# Fitting a minibinder to an archaeal SCP2 domain

The surface this binder covers is a hydrophobic patch with a polar, partly charged rim, formed by helices and their neighbouring loops. It belongs to an SCP2 domain-containing protein from a Candidatus Bathyarchaeota archaeon.

Target sequence: MVHIPLIFKLFEDIKSELENRLSLTPNVGGKTTIEFETPYGNIRFSINGGEVNLNVEEEPSVKIFFDSNSFTRMIFGVETIEDLVFENMVRIHTTQYIGRVISMVKALFPRRTWFMSPIDHW

Starting binder, 87 residues: NYYKKRIKSLLKRMEKLIKELEKKNKGNPEKQEEVEQYKKFLKHLYKTFKYLEKSSSSSSSSKRFKEYATFFIKLLLIILKIILNNN

The two are predicted to dock like this:
């Protein structure tokens, strides 16, 4: 019997939005396979040329371990991956430059605080 | 506040649905494990909403709260749909 976790179905539903967010940043290069390990299940996905693929057999080059409610804080835009790393709420295991990993995940799950821009003031 | 009321309503609706699924799937260990994941996710959604509520209490943040709340509602509706479609 096949068990499909909630987190996988969530990513299926938001896939197009994630791809749209990637299209707003030109600095995503090469194929990267990422695995999120959360209290609600694990999800492996790859980023390649602005595309998000959920049916991934490749071993992840990036693993991110989400503690407590850190994953929900991130996906709802309350905190970025960078904030969560600073707070020791996530651990990142990767052979890649960590700055690149943080940039990619921030592109997928940005903080929704652009209202704070001086240009938006008036 | 309309947005706070709507989010609380959706979270309560999700809680009711999860309780119904727990009852319906009594004696099915695989489904009970799935229900436990839903319960944990709901618990963390409440915590995240409470955190968002506290961070938006100032008058200068009311427009920012509206933007966060709209996004929060959109994701909650997606999650509710997923849970309903699994059953």

On the target, L6, L10, I75 and F76 supply the hydrophobic surface, with T72 alongside. Around them lie H3, K9 and D13, the loop residues P39, Y40, S68 and N69, and farther along V78 and R112. The binder lays its second and third helices across this area.

Nothing here is measured in a laboratory: the structures and the effect of every edit are computed predictions. Each candidate is made from the best design so far and compared with it.

## 1. E30D and I82K

The predicted effect of this pair is strongly negative, and the candidate has no reliable bound pose. Binder E30, on helix 2, has no consistent target contact, whereas I82, on helix 3, rests against target L6, K9 and L10. A lysine there would bring positive charge up to two leucines and another lysine. That makes I82K the likelier culprit, although the edits are not separated. Neither is kept.

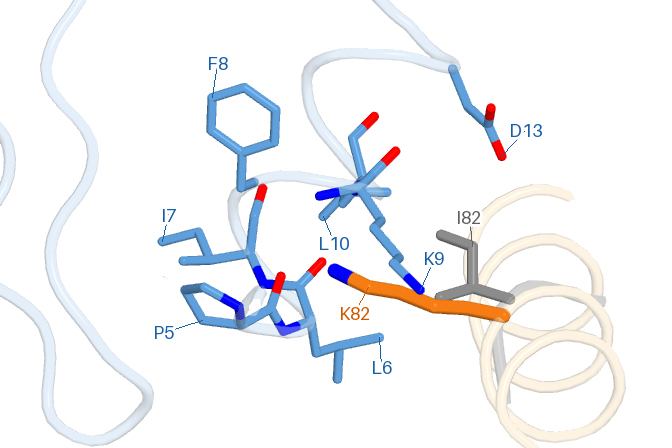
I82K laid onto the earlier design's pose near target L6, K9, L10 and D13, with the old side chain gray, the new one orange and target residues blue. In every panel, a dashed line is a polar contact in that particular model; the description keeps to bonds found in a majority of the models.

## 2. F72I and I79Y

Together these edits have a strongly negative predicted effect. Both lie on binder helix 3, where F72 leans on target F76 and I79 only grazes target L6, L10 and F76. One edit removes an aromatic partner for F76, and the other adds bulk nearby. With no dependable pose to inspect, either could be responsible, and both are dropped.

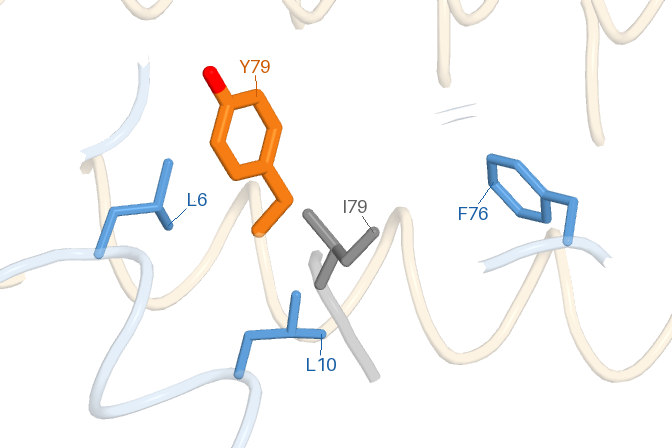
I79Y with target L6, L10 and F76.

## 3. I79Y

On its own, I79Y is strongly negative in the prediction, so it needs no help from F72I to unsettle the pose. The light contacts of binder I79 might suggest spare room beside target L6, L10 and F76. More probably, the space is too tight or too nonpolar for a rigid ring tipped with a hydroxyl. Isoleucine stays.

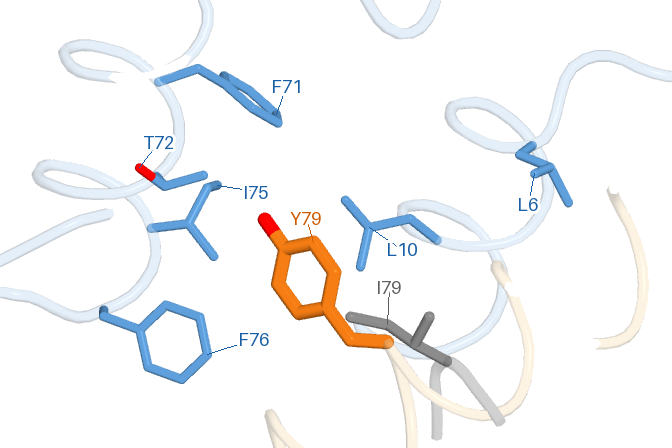
I79Y among target L6, L10, F71, T72, I75 and F76.

## 4. E30A, K47Q, R64F and I79Y

Again the predicted effect is strongly negative, with no trustworthy pose. Binder E30 has no regular partner, K47 brushes target S68 and N69, and R64 brushes target R112 and T113. Since I79Y is damaging enough alone, we learn only that these peripheral edits do not rescue it. The set is discarded.

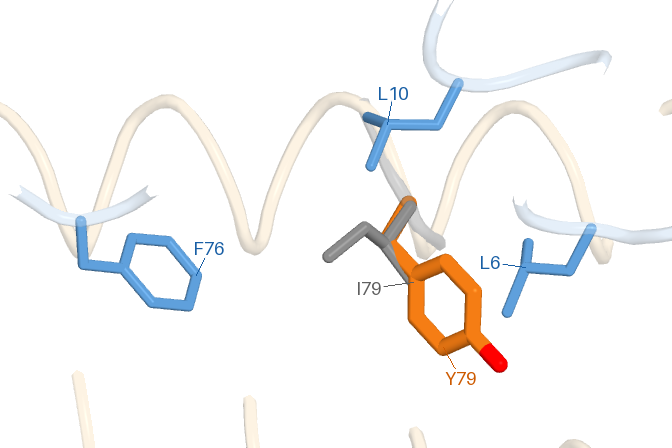
I79Y laid onto the earlier design's pose beside target L6, L10 and F76.

## 5. L75V

This small edit has a large negative predicted effect. Binder L75 extends from helix 3 to target I75 and F76, and with valine the complex loses its well-defined pose. Valine is hydrophobic too, but it is shorter and less favorable in a helix, so it probably cannot fill the same space. Leucine is retained.

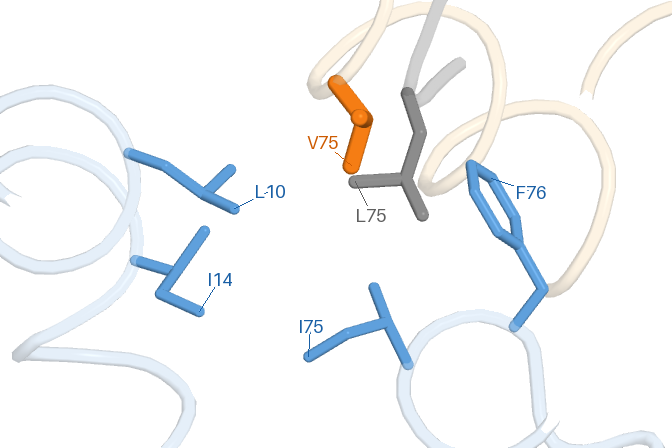
L75V with target L10, I14, I75 and F76.

## 6. Y38E

The prediction for Y38E is strongly negative. The ring of binder Y38, on helix 2, lies against target L6, and the glutamate candidate finds no convincing pose. A carboxylate is a poor cover for leucine, which plausibly explains the loss. The edit is not kept.

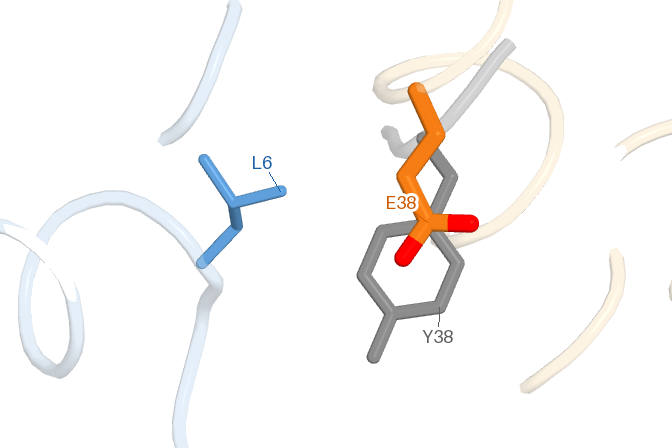
Y38E beside target L6.

## 7. H44F

Phenylalanine here gives a strongly negative predicted effect and an uncertain pose. Binder H44, on helix 2, nestles among target P39, Y40, S68 and N69, hydrogen bonding to Y40 and the backbone of S68. Phenylalanine keeps a ring but can make neither bond, suggesting that this part of the rim needs a polar partner. H44 remains.

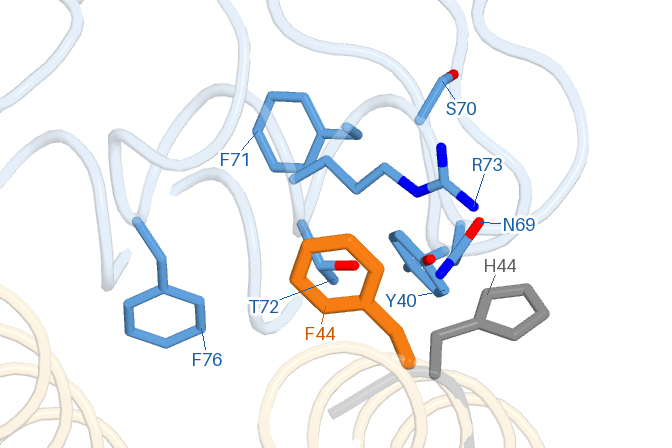
H44F laid onto the earlier design's pose near target Y40, N69 and T72.

## 8. E34L, F41I, Y51F and E67G

The combined predicted effect is strongly negative, and the binder cannot be placed with confidence. Beforehand, binder E34 touches target H3, Y51 touches target V78, and E67 skims target W114 and F115. Binder F41 spans target L6, Y40 and T72, so losing its ring is a reasonable suspect, but glycine could also weaken helix 3. The blame cannot be assigned, and none of the edits goes forward.

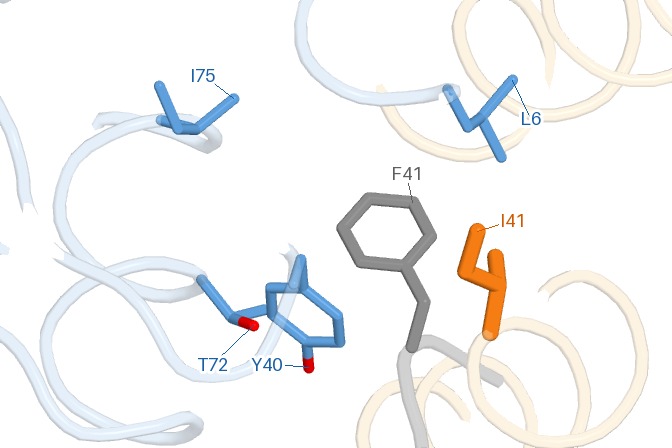
F41I with target L6, Y40, T72 and I75.

## 9. Y68Q

For Y68Q, the predicted effect is strongly positive. Tyrosine on binder helix 3 lies against target R112; glutamine instead hydrogen bonds to the backbone of target G77 and touches T113. Helix 2 gains contacts too, binder L45 with target T72 and binder Y51 with target R73. A slimmer, flexible polar side chain may let the whole binder seat better against these loops. This becomes the best design so far.

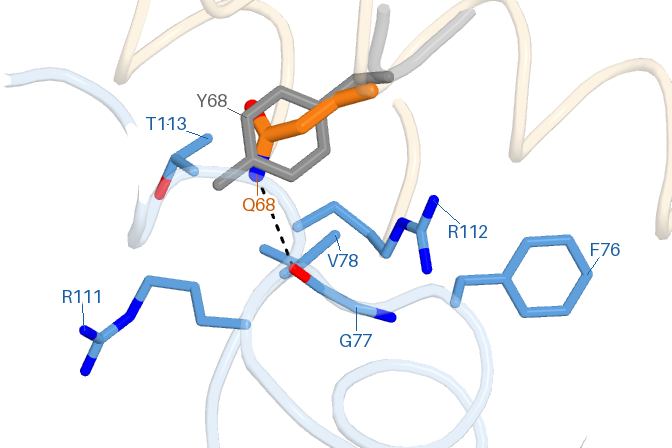
Y68Q with target G77, R112, T113 and neighbouring residues.

## 10. H44D and Y51L

This pair is plainly positive in the prediction. Binder D44 keeps the hydrogen bond to target Y40 and the contact with N69, while giving up histidine's links to P39, S68 and T72. At the far end of helix 2, Y51 touches target R73, V78 and E79 and hydrogen bonds to E79, whereas L51 retains only R73. Elsewhere, binder F71 gains target T113 and binder K40 loses target P39.

Both edited positions lose contacts, so the contacts do not explain the gain, and neither edit can claim it alone. Still, aspartate preserves a bond that phenylalanine cannot make, which fits a polar requirement at position 44. Both edits are carried forward.

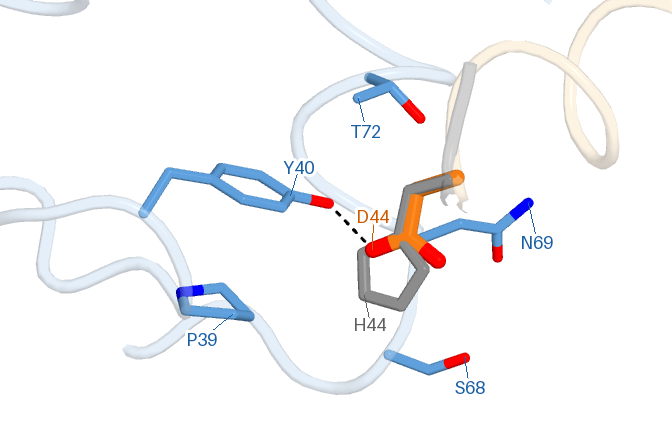
H44D with target P39, Y40, S68, N69 and T72.

## 11. K47R and E67R

The predicted effect is essentially neutral. Binder R47 turns a glancing contact with target N69 into a firmer one and hydrogen bonds to S68. Binder R67 reaches target F115, where E67 only skimmed R112. Other rim contacts come and go, and binder Q68 loses its bond to target G77. The gains and losses may simply cancel, and the best design so far is unchanged.

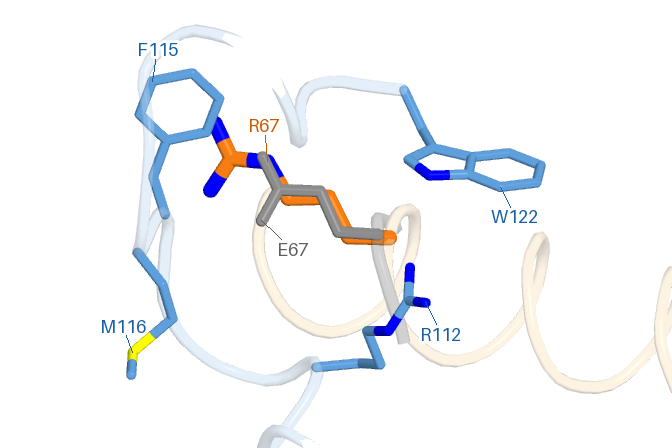
E67R with target R112, F115, M116 and W122.

## 12. E34D, K40L, S59H and I79V

Here the predicted effect is clearly positive. Binder D34 hydrogen bonds to target H3, where E34 had no persistent contact in the preceding design. Binder L40 adds target P39 to the Y40 contact that lysine made, a sensible match of leucine to two rings. Binder position 59, in a loop, stays off the interface. V79 only grazes target L6, L10 and F76, where I79 pressed on F76, so a smaller residue appears acceptable where tyrosine is not.

Binder F41 also gains target F76, and L51 gains target V78 and E79. Binder L76 loses target F76, N86 loses target K9, and Q68 loses its bond to target G77, which is evidently dispensable here. No single edit can be credited, and all four enter the best design so far.

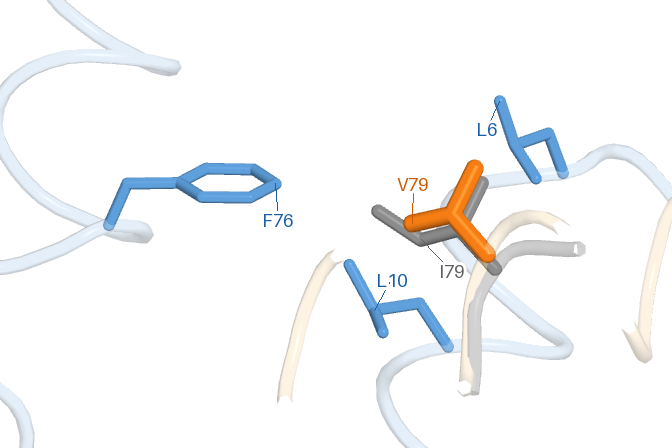
I79V beside target L6, L10 and F76.

## 13. Q37V and L45A

These helix 2 edits have a plainly negative predicted effect. Binder V37 trades glutamine's hydrogen bond to the backbone of target Y40 for nonpolar contact with L6 and Y40. Binder A45 still touches target F76 but no longer reaches T72 as leucine did. Despite some new contacts nearby, binder F41 loses target F71 and T72, and binder T48 loses its bond to target N69. The middle of the helix seems to sit less well, and the pair is dropped.

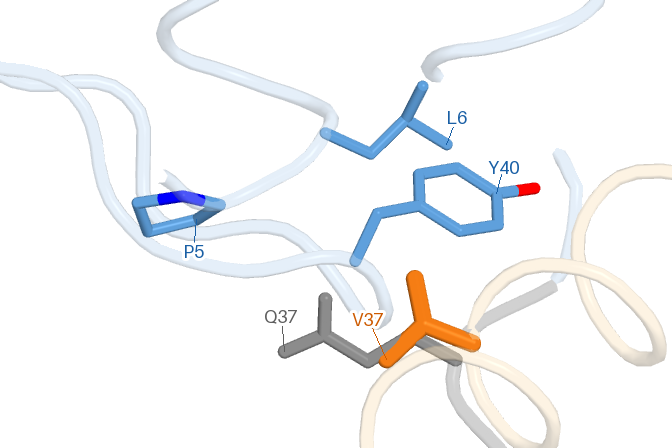
Q37V with target P5, L6 and Y40.

## 14. T48A

Alanine at this position is clearly negative in the prediction. Binder T48, on helix 2, hydrogen bonds to target N69 and T72 while fitting against T72, R73 and V78. Alanine makes no such bonds and merely brushes T72 and V78. Threonine probably suits this boundary between patch and rim because it offers both a hydroxyl and a methyl group. It is retained.

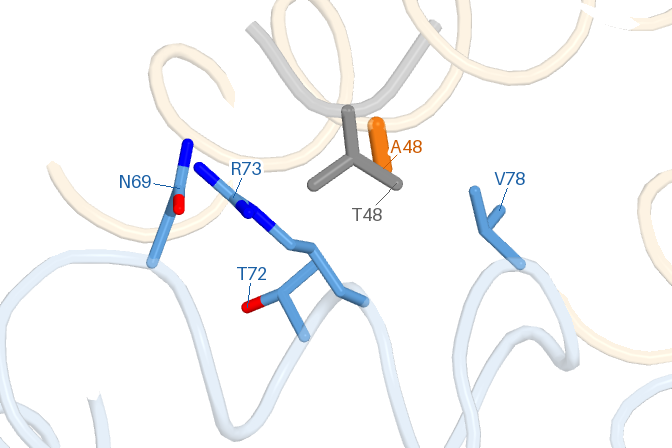
T48A with target N69, T72, R73 and V78.

## 15. T48A and S56A

With both edits, the predicted effect is strongly negative. Binder A48 gives up the same bonds and packing as before, while position 56, also on helix 2, has no lasting target contact as either serine or alanine. The contacts do not explain why this is worse than T48A alone. Neither edit is adopted.

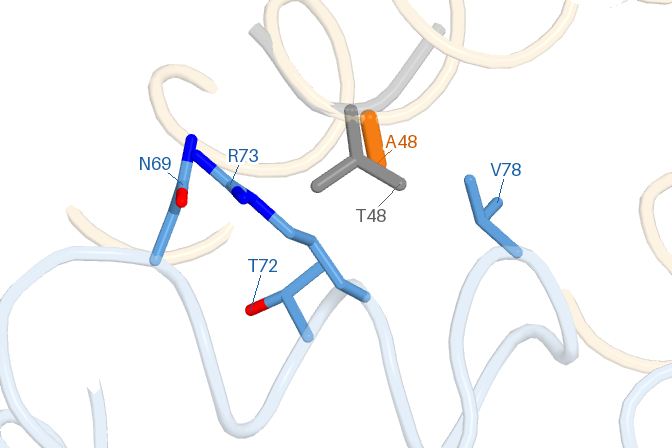
T48A, from the paired candidate, beside target N69, T72, R73 and V78.

## 16. L45A

Alone, L45A has a large negative predicted effect. Alanine again keeps target F76 but loses T72, binder F41 loses target F71 and T72, and binder T48 loses its bond to target N69. These losses now trace to position 45, suggesting that leucine's bulk helps position its neighbours. The milder result in candidate 13 hints that Q37V partly compensates. Leucine stays.

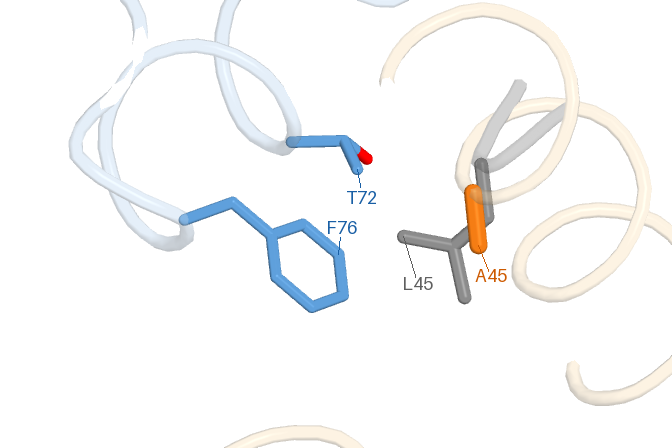
L45A with target T72 and F76.

## 17. E30D and K74A

The prediction shows no appreciable change. Binder E30 now touches target H3, and the shorter aspartate only just reaches it. Binder position 74, on helix 3, has no stable target contact before or after. Both positions seem tolerant of these edits, which supports I82K as the problem in candidate 1. The pair is not carried forward.

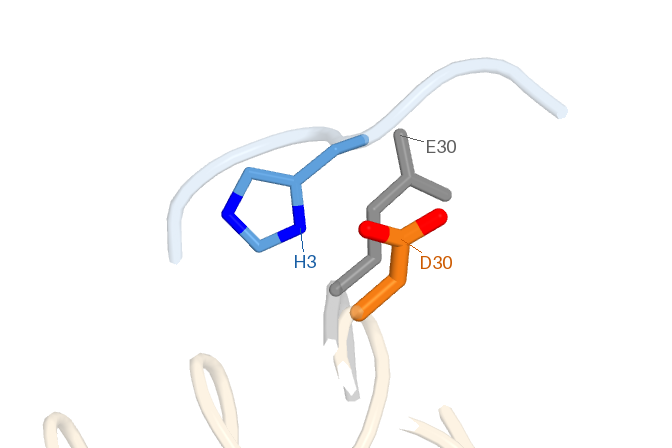
E30D beside target H3.

## What the predictions favor at this surface

The best design overall is candidate 12, which carries E34D, K40L, H44D, Y51L, S59H, Y68Q and I79V. Its modelled interface is confident, and it is predicted to be far better than the start.

Final sequence: NYYKKRIKSLLKRMEKLIKELEKKNKGNPEKQEDVEQYKLFLKDLYKTFKLLEKSSSSHSSSKRFKEQATFFIKLLLIVLKIILNNN

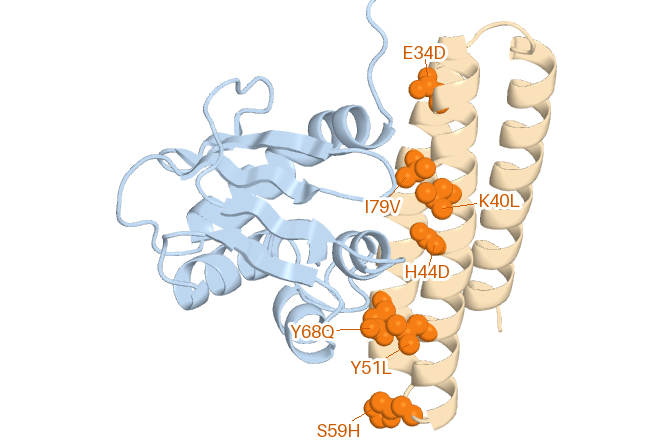
The final complex, with the target pale blue, the binder pale orange and side chains that differ from the start shown as orange spheres.

The predictions favor a well-fitted hydrophobic centre. Binder F41, L45, F71, F72 and L75 gather around target F76, while Y38 and I82 cover the L6 side. Single edits support leucine's reach at 45 and 75 and the ring at 38; the case for F41, F72 and I82 rests on contacts and combined edits. Position 79 appears to need a modest aliphatic residue, isoleucine or valine.

At the rim, they favor compact polar side chains on the binder: threonine at 48 for target N69 and T72, a hydrogen-bonding residue at 44 for target Y40, and glutamine over tyrosine at 68. Aspartate at 34 facing target H3 and leucines at 40 and 51 belong to favorable combinations, though their individual worth is unknown.

The changes to avoid, on these predictions, are charge against target L6 and L10, shortened side chains at binder 45 or 75, tyrosine at 79, and loss of hydrogen bonding at 44 or 48.